Reshaping a nanobody against a HicB antitoxin

The target is a HicB family antitoxin from a type II toxin-antitoxin system of Thioalkalivibrio, possibly just one domain: MRYMSYGVRLSRDEAGRYLVTCRDVPEALTDGESQEEALREMGDALRVALAGYVTEGRPIPTPSLTRDGETIVEVDVD

The starting binder is a 117-residue nanobody: DVQLVESGGGVVQPGGSLRLSCVASGYTFGFYLMGWYRQAPGKEREKVAHIFLNGRARYADSAKGRFTISRDESKNTVYLQMNSLRPEDTAAYYCRAESALYEEDYWGQGTLVTVSS

A model of the two together, with the target as the first chain:
Amino acid sequence: MRYMSYGVRLSRDEAGRYLVTCRDVPEALTDGESQEEALREMGDALRVALAGYVTEGRPIPTPSLTRDGETIVEVDVD
Amino acid sequence: DVQLVESGGGVVQPGGSLRLSCVASGYTFGFYLMGWYRQAPGKEREKVAHIFLNGRARYADSAKGRFTISRDESKNTVYLQMNSLRPEDTAAYYCRAESALYEEDYWGQGTLVTVSS
């Protein structure tokens, strides 16, 4: 089992939903009705995006050092 | 170069349905937030819906419950299924591909939808 850990950023939109982004994996953009839902959806979005990198023969992006205000999301890449 | 081509517009009666398609070429489809916008005569362009890579979708209040956005990665295509159409849905409909990280923003040329009796 191999896990990658990416820093993600949550922000609230005008409707009170949580938008979640990952600067190392820009394709992994999603949202949720709560912080917990947004992070769960981001785990799935990262898994889908990284599978696409593998399918296209692209190297999986190396996680950057986490900045203040980011949350860690672990994703299984095996 | 990125190209977006919309199709599926036309004239329908109130209560009718249409399915719009947006075929994308010139880039890897999964790197962009895909969306549908519309512009009625004399009005500003407004967002109708967008869809994330993992299939999660968001809708404007005017579209909720009537419209469904979807994507098919194998065809590089985004769809807008429009049901229960109303005269106020009459507009030119545009596909948009955007990436905030790459500061890229592409629009299709539009497809016209007319809802009238």

The target site combines a loop from Pro26 to Leu29, strands carrying Arg17, Thr21, Thr30 and Asp31, and a helical surface that includes Ala45, Val48 and Ala49. Glu27, Glu33, Glu37 and Glu41 add negative charge. Numbering runs sequentially along each chain, without an antibody scheme, and replacements are always in the nanobody. All structures and outcomes here are computed predictions, and real binding may differ. Each mutant is built on the running best and compared with it.

1. Q: What does Leu53→Ile + Ala100→Pro do? A: It is predicted to improve binding and becomes the running best. In CDR2, Ile53 keeps leucine's contacts with target Glu27, Val48 and Ala49 and adds Ala45. In CDR3, Pro100 rests against target Leu29, where alanine had no lasting contact. Both extend nonpolar packing, so either could be responsible.

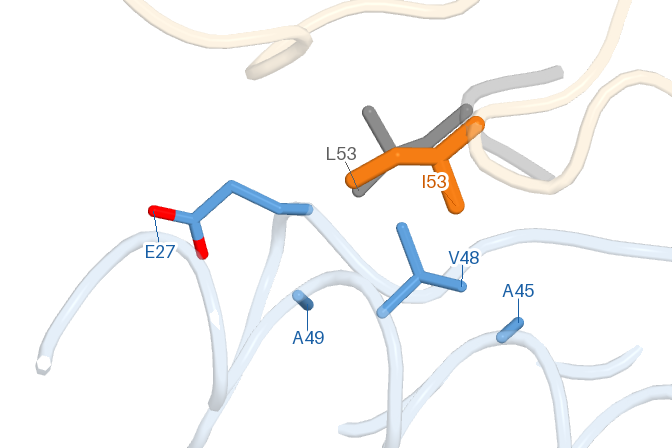
Leu53→Ile beside target Glu27, Ala45, Val48 and Ala49, with the old side chain gray, the new one orange and target residues blue. Here and below, any dashes link polar atoms that lie close in one sampled model; the text follows the consensus of the predictions, so the two can differ.

2. Q: How does Phe52→Gln in CDR2 fare? A: It ranks lower and is dropped. Phenylalanine lies across target Leu29, Thr30 and Asp31. Glutamine hydrogen-bonds to target Glu41 and the Asp31 backbone, but leaves Leu29. The nanobody shifts, and its Arg56 loses its bonds to Asp31. The new polar contacts apparently cannot make up for the ring.

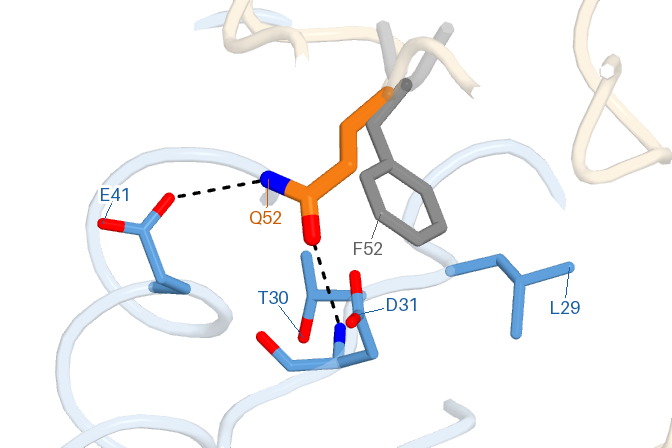
Phe52→Gln with target Leu29, Thr30, Asp31 and Glu41.

3. Q: What about Arg58→Asn, also in CDR2? A: This scores above the running best and is kept. Arginine forms salt bridges with target Asp31 and Glu33 but sits near the positive target Arg17. Neutral asparagine hydrogen-bonds to Asp31 and lies against Arg17. Easing that repulsion may be worth more than the bridges, although binder Arg56 now comes near Arg17.

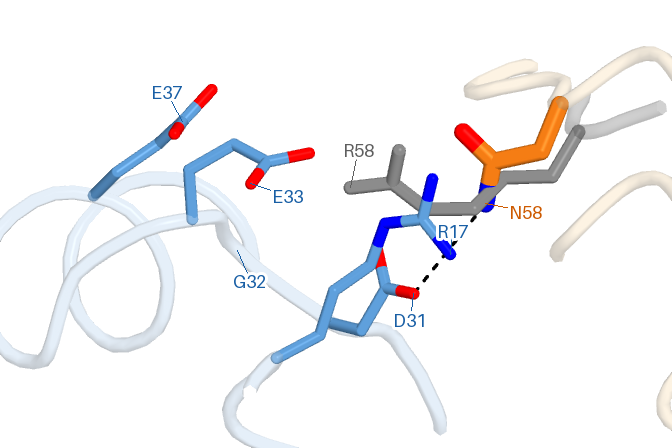
Arg58→Asn with target Arg17, Asp31, Gly32, Glu33 and Glu37.

4. Q: Where does Asn58→Leu + Leu101→Val land? A: It ranks below the running best and is set aside. Leu58 touches target Arg17 but cannot hydrogen-bond to Asp31, and binder Asn54 loses its bond to target Glu41. In CDR3, Val101 keeps target Pro26 and adds Thr21. The missing hydrogen bonds are a plausible cause, but the two replacements cannot be separated.

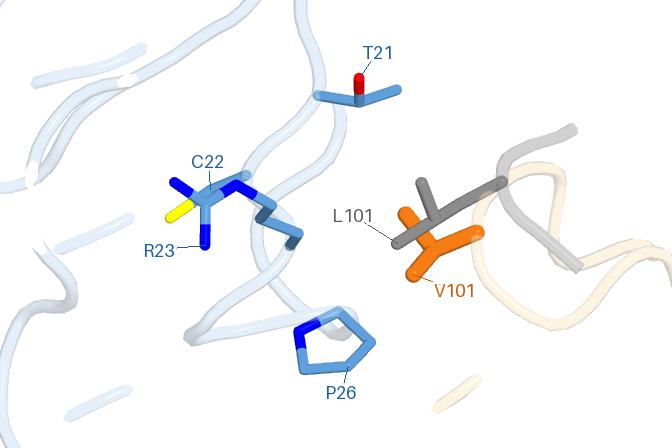
Leu101→Val with target Thr21, Cys22, Arg23 and Pro26.

5. Q: What follows from Tyr102→Leu in CDR3? A: It is predicted to be helpful and is carried forward. Both side chains lean on target Pro26, so the local contact explains little. Binder Leu101 gains target Thr21 and binder Asn54 bonds to target Thr30, which suggests a small resettling of the interface.

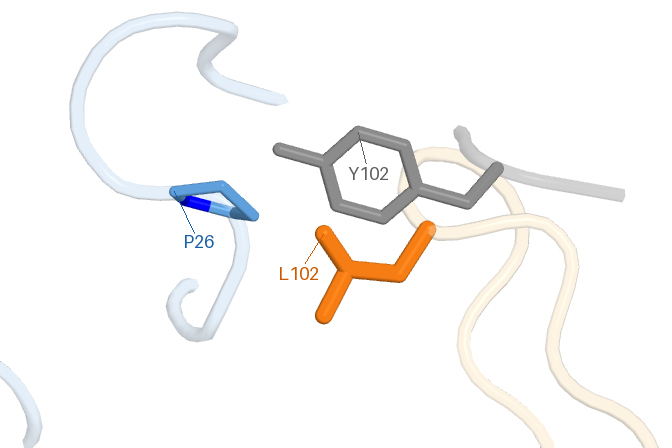
Tyr102→Leu with target Pro26.

6. Q: How does Asn58→Asp compare? A: It scores far below the running best, so asparagine stays. Aspartate gains a salt bridge with target Arg17, but trades the hydrogen bond to target Asp31 for a clash of negative charges. Between these oppositely charged target residues, either charge seems to meet an unfriendly neighbor.

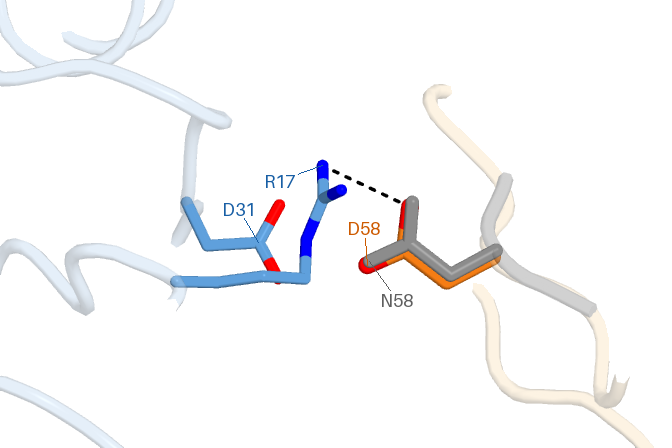
Asn58→Asp with target Arg17 and Asp31.

7. Q: What happens with Pro100→Gly + Leu101→Tyr? A: The pair is predicted to impair binding greatly and is discarded. Glycine gives up proline's contact with target Leu29. Tyrosine keeps target Pro26 but loses Thr21, and binder Leu102 comes off Pro26. A looser CDR3 and an ill-fitting ring could both contribute.

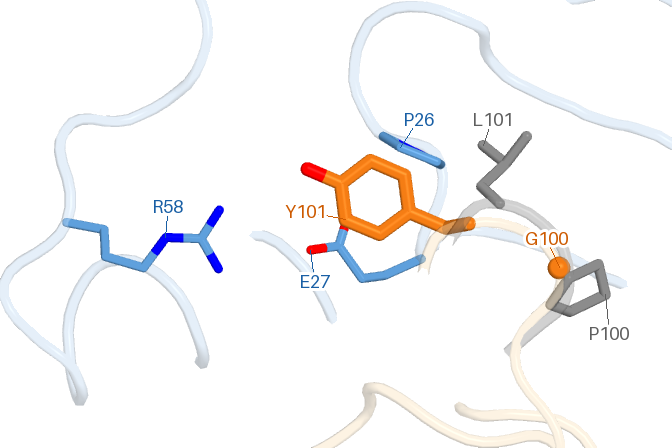
Leu101→Tyr + Pro100→Gly with target Pro26, Glu27 and Arg58, the old binder overlaid on the new pose.

8. Q: And Leu101→Ala alone? A: It ranks far lower, and leucine remains. Alanine still touches target Pro26 but no longer reaches Thr21. This single replacement suggests that the position needs enough nonpolar bulk to span both.

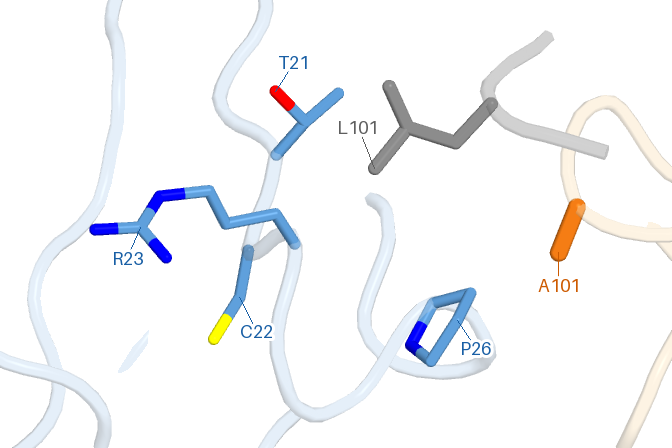
Leu101→Ala with target Thr21, Cys22, Arg23 and Pro26.

9. Q: What does Arg56→Asn + Asn58→Asp do in CDR2? A: It is predicted to be very harmful and is not kept. Arg56 had bridged to target Asp31, Glu37 and Glu41, and Asn58 had bonded to Asp31. The mutant has no reliable placement, so its contacts cannot be read. Making the loop more negative probably suits this acidic patch poorly, though Asp58 already fares badly alone.

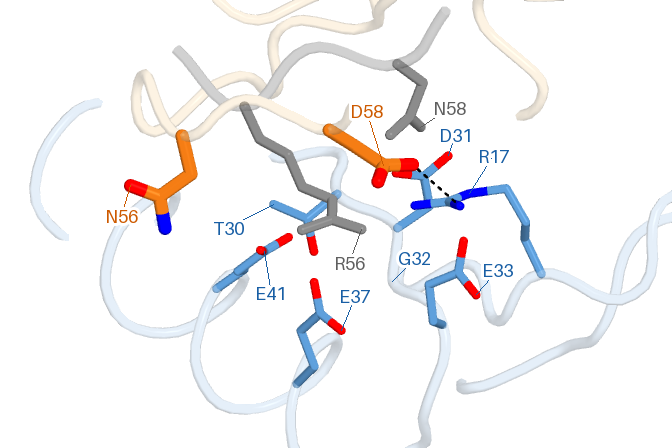
Arg56→Asn + Asn58→Asp with target Arg17, Asp31, Glu33, Glu37 and Glu41.

10. Q: How does Leu33→Asp + Phe52→Tyr turn out? A: It scores far lower and is dropped. Leu33 in CDR1 and Phe52 both rested on target Leu29, and the model cannot dock the mutant with any certainty. A charge beside that leucine may be costly, but the added hydroxyl at 52 could also matter.

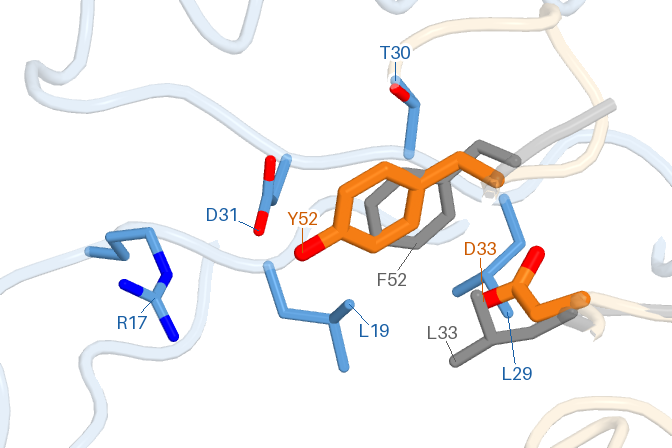
Phe52→Tyr + Leu33→Asp on the earlier design's pose, with target Arg17, Leu19, Leu29, Thr30 and Asp31.

11. Q: What is the effect of His50→Phe in CDR2? A: It is predicted to impair binding severely, so histidine stays. Histidine only grazes target Asp31, and phenylalanine makes no consistent target contact. So small a contact change does not explain the result.

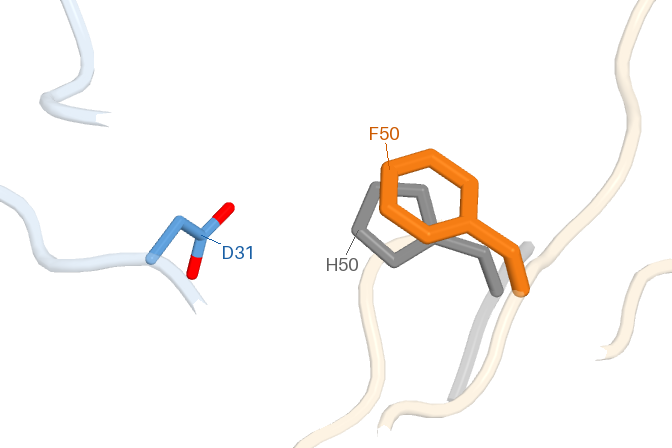
His50→Phe with target Asp31.

12. Q: Where does Leu33→Ile + Ser99→Arg rank? A: It ranks higher and becomes the running best. Ile33 only brushes target Leu29, which leucine pressed against. In CDR3, serine hardly met target Pro26, whereas Arg99 forms a salt bridge with target Glu27, which binder Leu102 now also touches. The new charge pair is the likelier explanation, though neither replacement is tested alone.

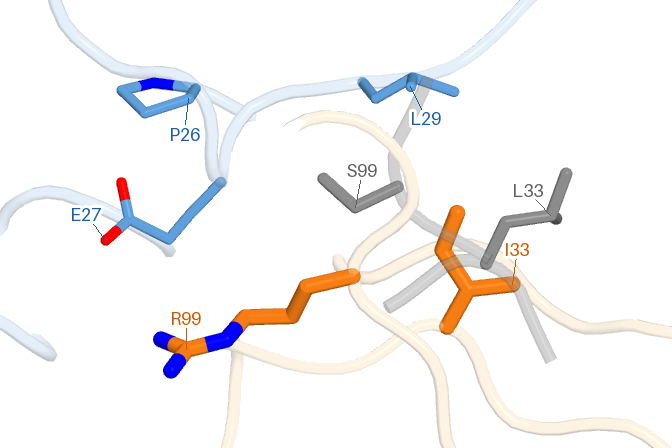
Leu33→Ile + Ser99→Arg with target Pro26, Glu27 and Leu29.

13. Q: What comes of Phe52→Ser + Leu101→Lys? A: It falls far below the running best and is discarded. Ser52 retains only target Thr30, and Lys101 loses leucine's hold on target Thr21, Pro26 and Leu29. The binder moves, and its Phe31 leaves target Ala49, Tyr53 and Glu56. Removing two hydrophobic anchors together probably unseats it.

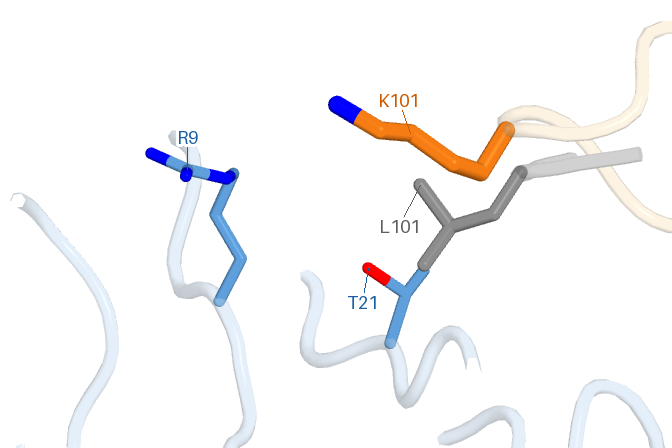
Leu101→Lys with target Arg9 and Thr21, the old binder overlaid on the new pose.

14. Q: How does Arg56→Gly fare? A: It is predicted to be strongly harmful, and arginine is retained. Here arginine bridges to target Asp31, Glu33 and Glu37, bonds to the Asp31 backbone and lies against Gly32 and Glu41. Glycine keeps none of this, presumably leaving the acidic patch without its main partner.

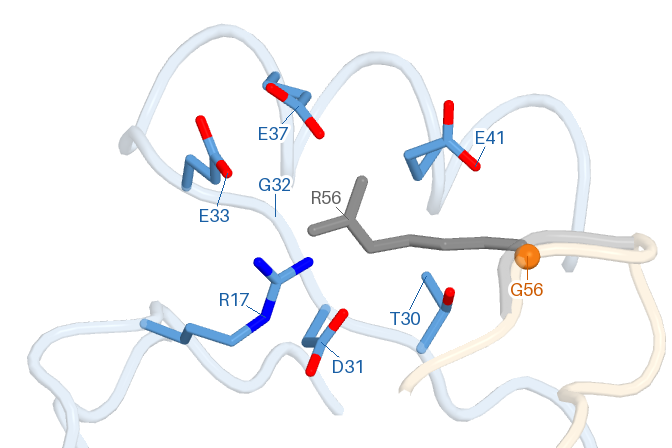
Arg56→Gly with target Arg17, Asp31, Gly32, Glu33, Glu37 and Glu41.

15. Q: What does Leu102→Tyr do in this background? A: It scores about the same, so leucine stays. Tyrosine covers target Pro26 and Glu27 as leucine does, and adds a hydrogen bond to Glu27 without evident benefit. Leucine's earlier advantage may therefore depend on its surroundings, which now include binder Ile33 and Arg99.

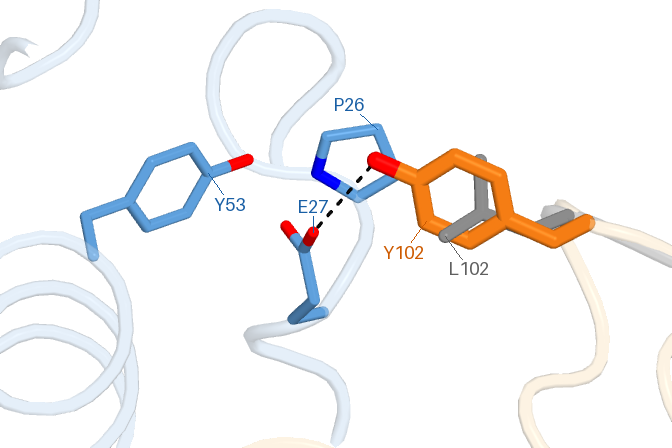
Leu102→Tyr with target Pro26, Glu27 and Tyr53.

16. Q: What about Arg56→Lys? A: It is predicted to be harmless, but does not displace the running best. Lysine keeps the salt bridge to target Asp31 and touches Glu41. It loses the backbone bond and the bridges to target Glu33 and Glu37, and sits near target Arg17. Set beside the glycine mutant, this suggests that a long positive side chain matters more than arginine's full network.

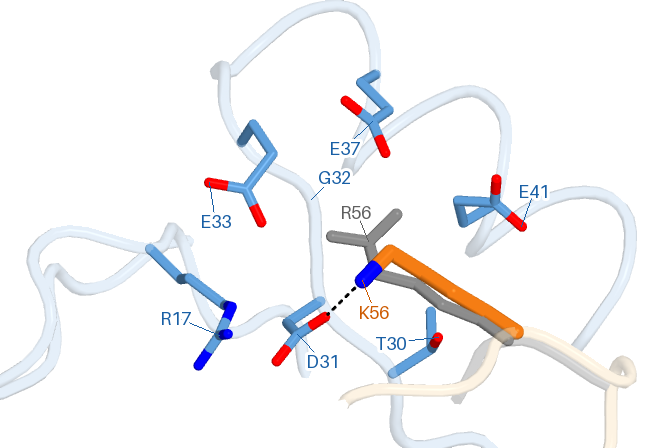
Arg56→Lys with target Arg17, Asp31, Glu33, Glu37 and Glu41.

17. Q: How does Ile33→Tyr + Phe52→Gln compare? A: It ranks far lower and is not adopted. Tyr33 contacts target Leu29 and hydrogen-bonds to Asp31. Gln52 again leaves Leu29 and bonds to target Glu41 and the Asp31 backbone. In CDR1, Thr28 loses target Glu56 and Phe31 loses target Glu27. Gln52 ranked lower on its own earlier, so it probably shares responsibility.

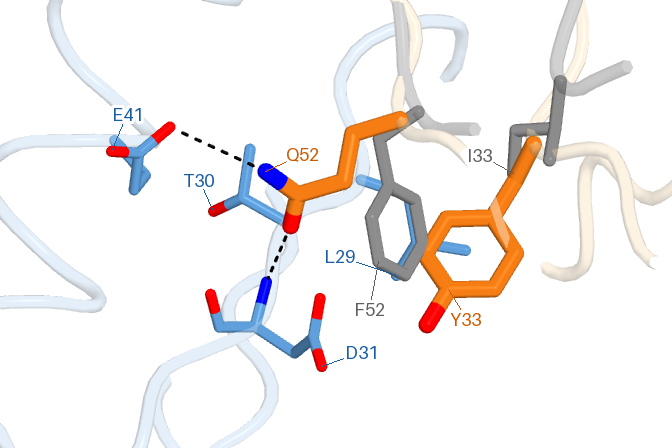
Phe52→Gln + Ile33→Tyr with target Leu29, Thr30, Asp31 and Glu41.

The overall best is mutant 12, which carries Leu33→Ile + Leu53→Ile + Arg58→Asn + Ser99→Arg + Ala100→Pro + Tyr102→Leu. It ranks far above the start, and its interface is confidently predicted.

Its sequence is: DVQLVESGGGVVQPGGSLRLSCVASGYTFGFYIMGWYRQAPGKEREKVAHIFINGRANYADSAKGRFTISRDESKNTVYLQMNSLRPEDTAAYYCRAERPLLEEDYWGQGTLVTVSS

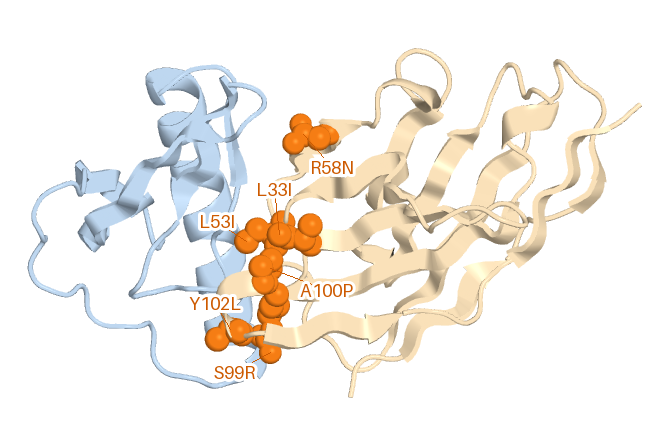
The final complex, with the target pale blue, the binder pale orange and side chains that differ from the start as orange spheres.

The predictions favor a binder that covers the target's Pro26 to Leu29 loop with nonpolar side chains. Phe52 and Leu101 appear central, supported by Pro100 and either leucine or tyrosine at 102. On the target's helical surface, binder Thr28, Phe31, Ile53 and Asn54 complete the modelled interface, though none is tested alone.

Around that packing, the predictions favor arginine or lysine at binder position 56, facing target Asp31, and neutral asparagine at 58, between target Arg17 and Asp31. Arg99 opposite target Glu27 looks useful, with the caveat that it arrives together with Ile33. The predictions disfavor a charge at 58, glycine at 56, alanine at 101, phenylalanine at 50, and trading the ring at 52 for a polar side chain, even one that adds hydrogen bonds.